User: What chemical problem does this site on the Burkholderiales DUF1508 domain-containing protein pose for an antibody Fv?

Target: MIVRFNIDPFEDGQFEYRVTHEGEDLFADAGLSGIEECIAAATDGLGRDAVAAEVAYKGIVSGTYALASLALVSAQIAEHALQTTTAIEEVSHTRDADS

Starting design: VH: EVKLHQSGAELVNPGASVKISCKAPGYKYIMPYSEWVKQRPGHGLEWIGEIDEKSGSTNYNEKFKDKATFTADTSSNTAYMQLSSLTSDDSAVYYCAKPGYWYWGQGTTVTVSS VL: DIELTQSPSSMYASLGERVTITCKASQDIINYLNWFQQKPGKSPKTLIYHASYLLDGVPSRFSGSGSGQDYSLIISSLEFEDMGIYYCLQRDSLPDTFGGGTKLELK

Advisor: The binder must cover nonpolar helical surface, including target A40, A71 and L72, while accommodating charges such as target D44 and R48. All structures and binding outcomes here come from computation, not measurement. Numbering runs sequentially along each chain.

User: Does binding rise or fall after VL R91M?

Advisor: It is predicted to fall sharply. VL R91, in CDR-L3, hydrogen-bonds to the target D44 backbone and, through its own backbone, to target R48. Methionine removes a positive charge near R48, but its side chain cannot donate a hydrogen bond, which may matter more. No reliable pose emerges to check this.

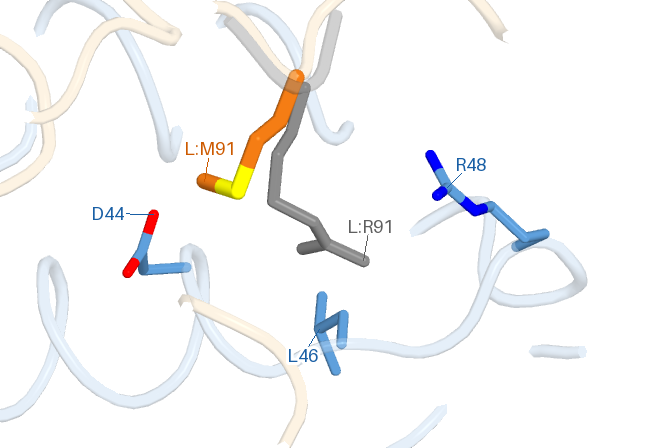
VL R91M is overlaid on the template's pose near target D44 and R48, with the old side chain gray, the new orange and the target blue. The close-ups each come from a single predicted structure, whose polar contacts are dashed; only those that persist from model to model count as bonds in the text.

User: Does VH Y29K with VL R91E make a weaker or stronger binder?

Advisor: A far weaker one is predicted, with no dependable pose. VH Y29, in CDR-H1, only grazes target A28. Glutamate at VL 91 might repel target D44, but neither substitution can be blamed separately.

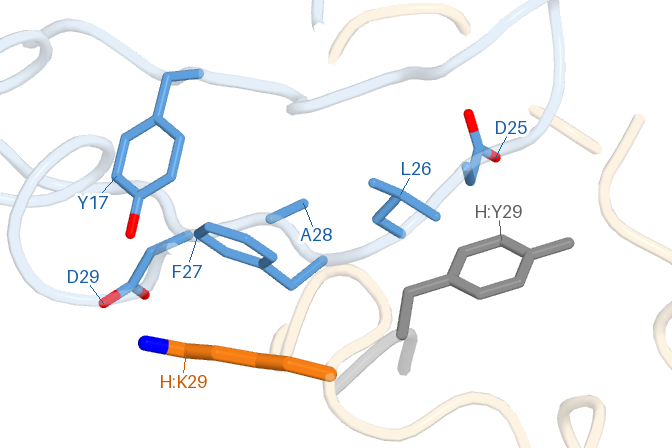
VH Y29K is shown near target F27, A28 and D29.

User: What would you anticipate from VH E50F with VL Y49N?

Advisor: A steep decline in predicted binding. In the template, VH E50 forms a salt bridge with target R48, and VL Y49 lies against target A40, A41 and D44. The variant cannot be placed reliably, and losing either the charge or that ring could be responsible.

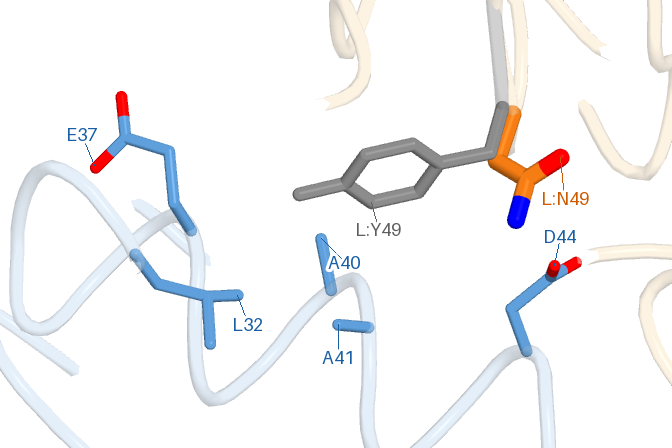
VL Y49N is overlaid on the template's pose near target A40, A41 and D44.

User: Tell me whether VL N31Q affects binding.

Advisor: It seems to: modelled binding weakens. This CDR-L1 asparagine rests against target L72, whereas the longer glutamine only skims A71 and L72, suggesting a poorer fit. New contacts of VH P32 with target L26 and VL H50 with target A40 do not compensate.

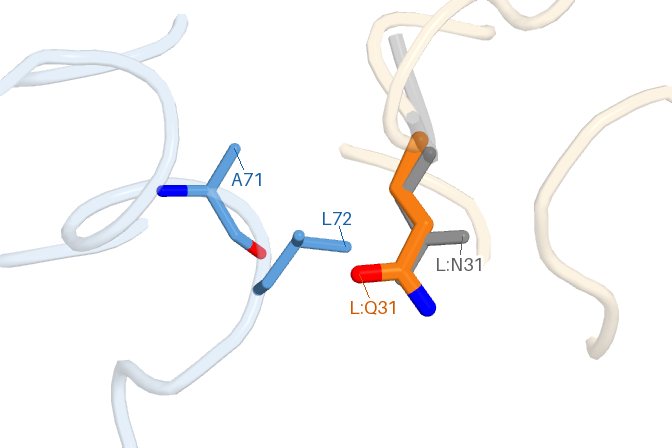
VL N31Q is shown beside target A71 and L72.

User: How does affinity with VH Y29F and VL R91H compare with the template's?

Advisor: Predicted affinity is enhanced, and both substitutions enter the template. VH F29 lies against target A28, D29 and A30, where tyrosine only grazes A28. VL H91 nestles against target D44 and hydrogen-bonds to it, keeping the backbone bond to R48. Largely neutral histidine may preserve hydrogen bonding while easing repulsion from R48, though this step cannot apportion the credit.

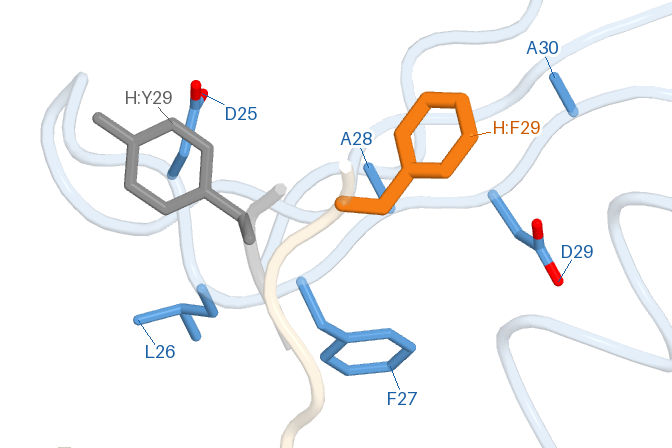
VH Y29F is shown near target A28, D29 and A30.

User: If that template acquires VL Y32F, which way does binding move?

Advisor: Upward, by prediction, so this substitution is kept too. In the current pose, the CDR-L1 tyrosine only brushes target T43, D44, L67 and A71. Phenylalanine settles against T43, L67 and A71, perhaps because the ring fits this mostly nonpolar patch better without a hydroxyl.

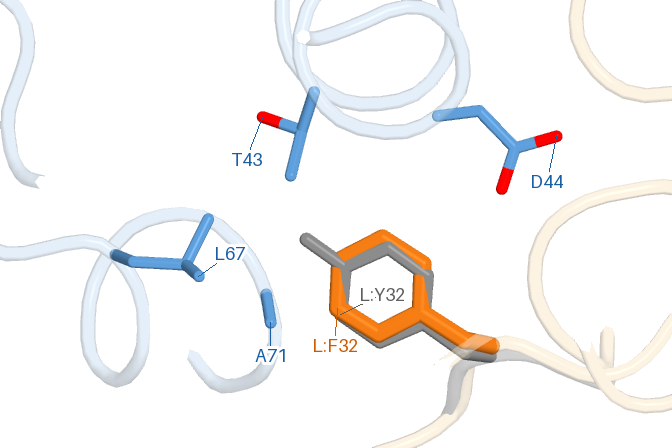
VL Y32F is shown with target T43, D44, L67 and A71.

User: Determine whether binding rises or falls after VH F29D with VH P32E.

Advisor: Computed binding falls steeply, leaving no trustworthy pose. VH F29 rests on target A28, and VH P32 grazes target L26. Two new carboxylates may be unwelcome along a strand bearing target D25 and D29, but their effects are not separated.

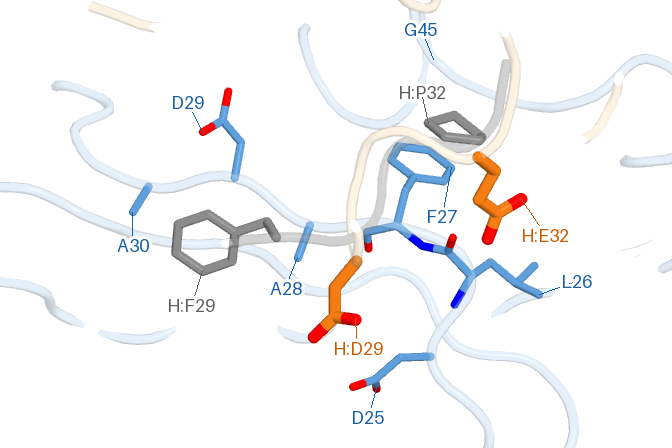
VH F29D and P32E are overlaid on the template's pose near target D25, L26, A28 and D29.

User: Is the binder stronger or weaker with VH M31F and VH K54R?

Advisor: Predictions make it equivalent, so the template stands. VH 31 loses its faint contact with target F27. In CDR-H2, arginine keeps lysine's salt bridge to target E24, adding a hydrogen bond to the target D25 backbone and contact with L26, without net benefit.

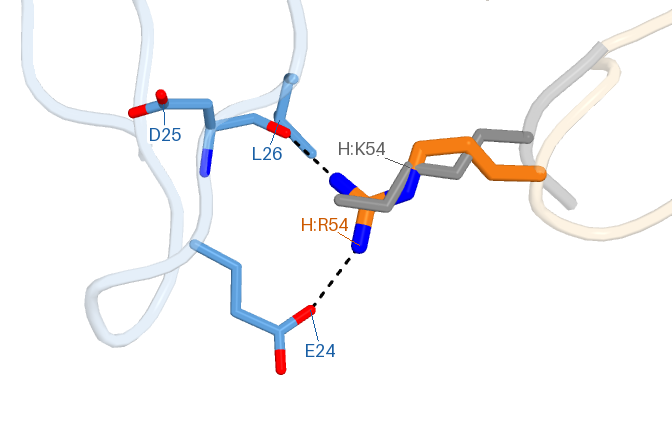
VH K54R is shown with target E24, D25 and L26.

User: What do you expect from VL F32N?

Advisor: A large predicted decline. The ring covers target T43, L67 and A71, while asparagine holds no lasting contact, although VL H50 gains one with target A40. A small polar amide seems a poor match for this patch.

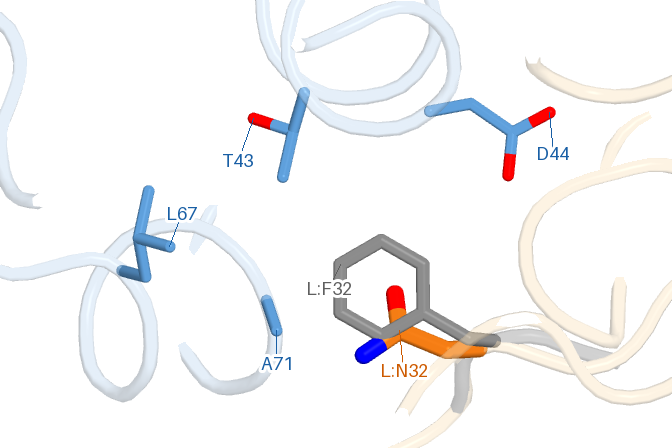
VL F32N is shown near target T43, L67 and A71.

User: Does VL Y49N alone affect binding?

Advisor: Apparently so: modelled binding weakens greatly. This framework tyrosine spans target A40, A41 and D44, but asparagine scarcely reaches D44. VL Y53 also loses its contact with target A40 and hydrogen bonds to E36 and S74, so VL Y49 may support its neighbour. New salt bridges from VH K3 and VH K28 to target D29 and E16, respectively, do not offset this.

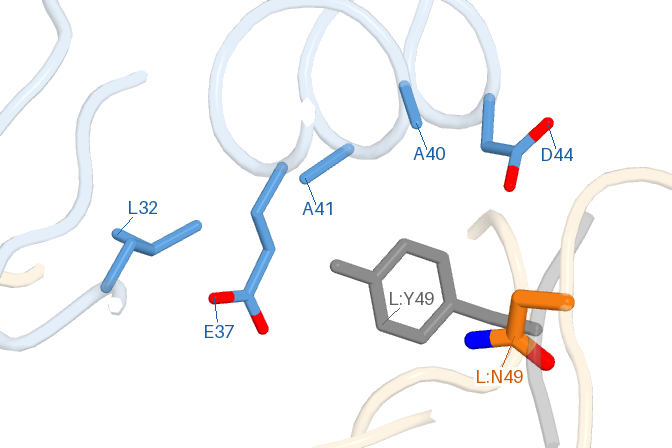
VL Y49N is shown near target A40, A41 and D44.

User: How does the VH P32L variant compare in affinity?

Advisor: It is predicted to be comparable and is not kept. Proline grazes target L26, and leucine merely skims L26 and F27, so the added bulk probably buries little surface.

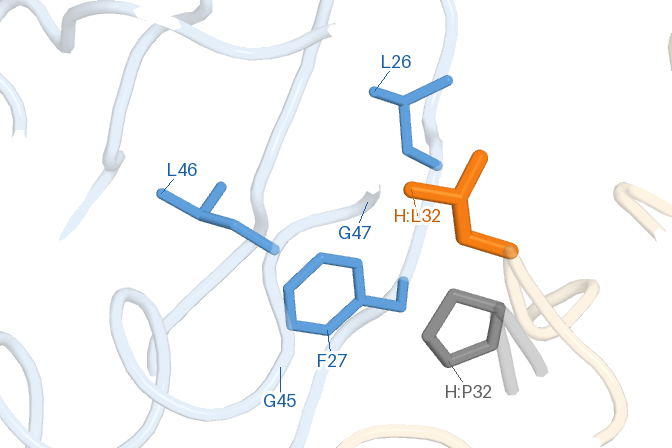
VH P32L is shown near target L26 and F27.

User: Suppose the template acquires VH Y27K. Where does binding move?

Advisor: Probably nowhere: the prediction is flat, and the template stays. Neither side chain at this CDR-H1 position holds a target contact. Elsewhere, VL H50 gains packing against target D44, with no evident benefit.

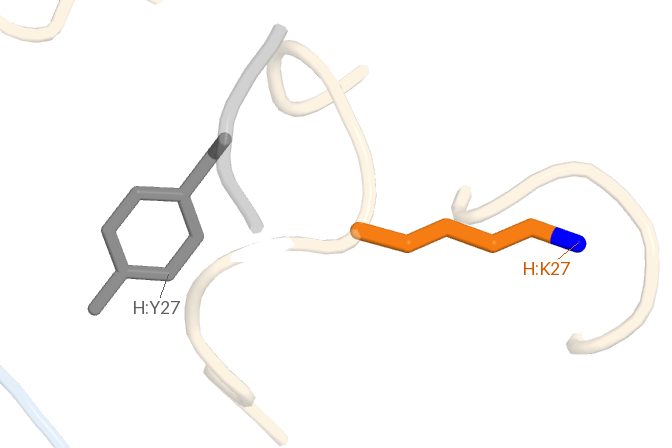
VH Y27K is shown with the template overlaid on the new pose and no target residue close enough to draw.

User: Does binding rise or fall after VL H50S?

Advisor: Computed binding stays level, and histidine remains. This CDR-L2 residue touches target A71 and hydrogen-bonds to its backbone and to D44. Serine instead bonds to the target A40 backbone, which may compensate. VL I30 also shifts from target A71 to A68, and VL Y53 loses its bond to target S74.

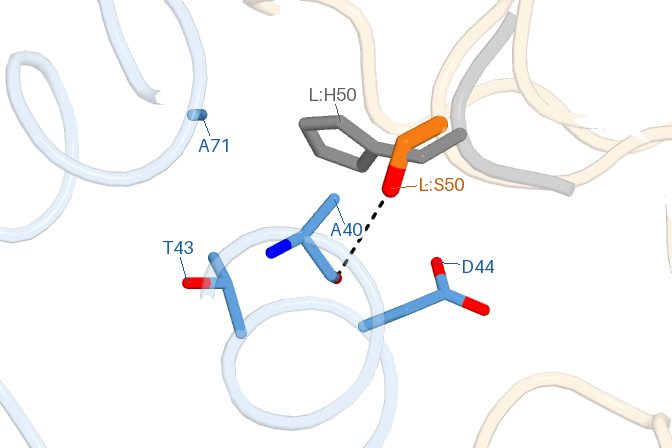
VL H50S is shown with target A40, D44 and A71.

User: Does VH Y33T make the binder weaker or stronger?

Advisor: Just equivalent, by prediction, so the template is unchanged. The CDR-H1 tyrosine leans on target G47, while threonine makes no persistent contact. That packing appears to contribute little.

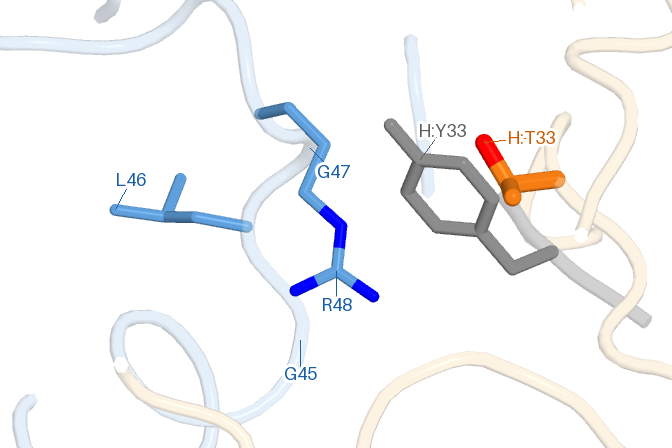
VH Y33T is shown near target G47 and R48.

User: What outcome would you anticipate for VH E50H?

Advisor: A decline in modelled binding. The CDR-H2 glutamate lies against target R48 and forms a salt bridge, whereas histidine hardly meets it. Losing the complementary charge is the likely cause.

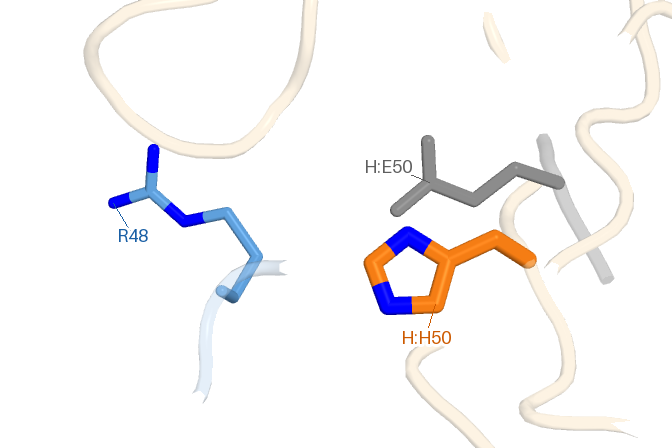
VH E50H is shown beside target R48.

User: Tell me whether VH K54R with VL L94V affects binding.

Advisor: It doesn't appear to in the predictions, and neither is kept. Arginine again retains the salt bridge to target E24 and adds a bond to the D25 backbone. In CDR-L3, valine contacts target R48 as leucine does, so both substitutions preserve the existing chemistry.

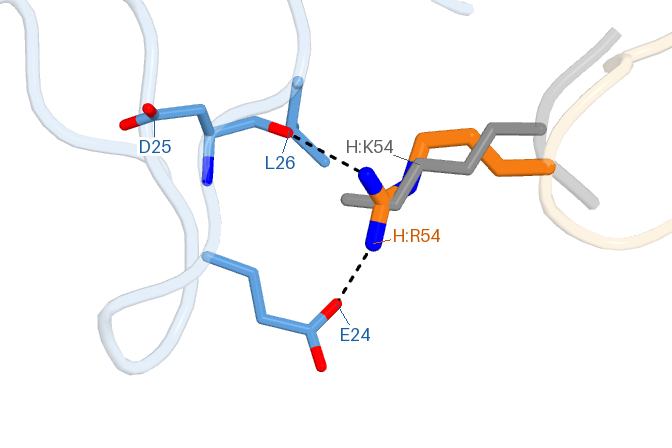
VH K54R is shown beside target E24, D25 and L26.

User: Which design is best overall?

Advisor: The template carrying VH Y29F, VL R91H and VL Y32F, which is predicted to bind far better than the start.

Final design: VH: EVKLHQSGAELVNPGASVKISCKAPGYKFIMPYSEWVKQRPGHGLEWIGEIDEKSGSTNYNEKFKDKATFTADTSSNTAYMQLSSLTSDDSAVYYCAKPGYWYWGQGTTVTVSS VL: DIELTQSPSSMYASLGERVTITCKASQDIINFLNWFQQKPGKSPKTLIYHASYLLDGVPSRFSGSGSGQDYSLIISSLEFEDMGIYYCLQHDSLPDTFGGGTKLELK

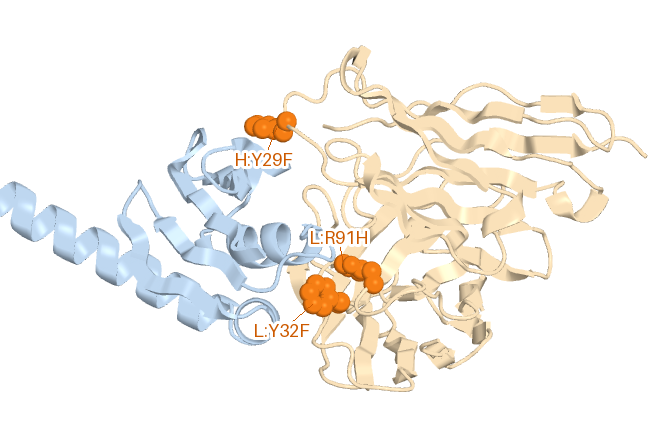
The final complex shows the target in pale blue and the binder in pale orange, with side chains that differ from the start as orange spheres.

User: What does this target want from a binder?

Advisor: The predictions favor aromatic rings against its helices: phenylalanine at VL 32 on target T43, L67 and A71, and tyrosine at VL 49 across target A40, A41 and D44. They also favor glutamate at VH 50 facing target R48, and asparagine over glutamine at VL 31. Histidine at VL 91, bonding to target D44, and phenylalanine at VH 29, on target A28, are favored as a pair. VH W102, VH Y103, VL Y53 and VL D96 add modelled hydrogen bonds or salt bridges but remain untested.

The substitutions tried at VH 27, 31, 33 and 54 and VL 50 and 94 change predicted binding little. The predictions disfavor asparagine in place of the rings at VL 32 or 49, losing the acid at VH 50, and methionine at VL 91, along with the pairings VH Y29K with VL R91E and VH F29D with VH P32E.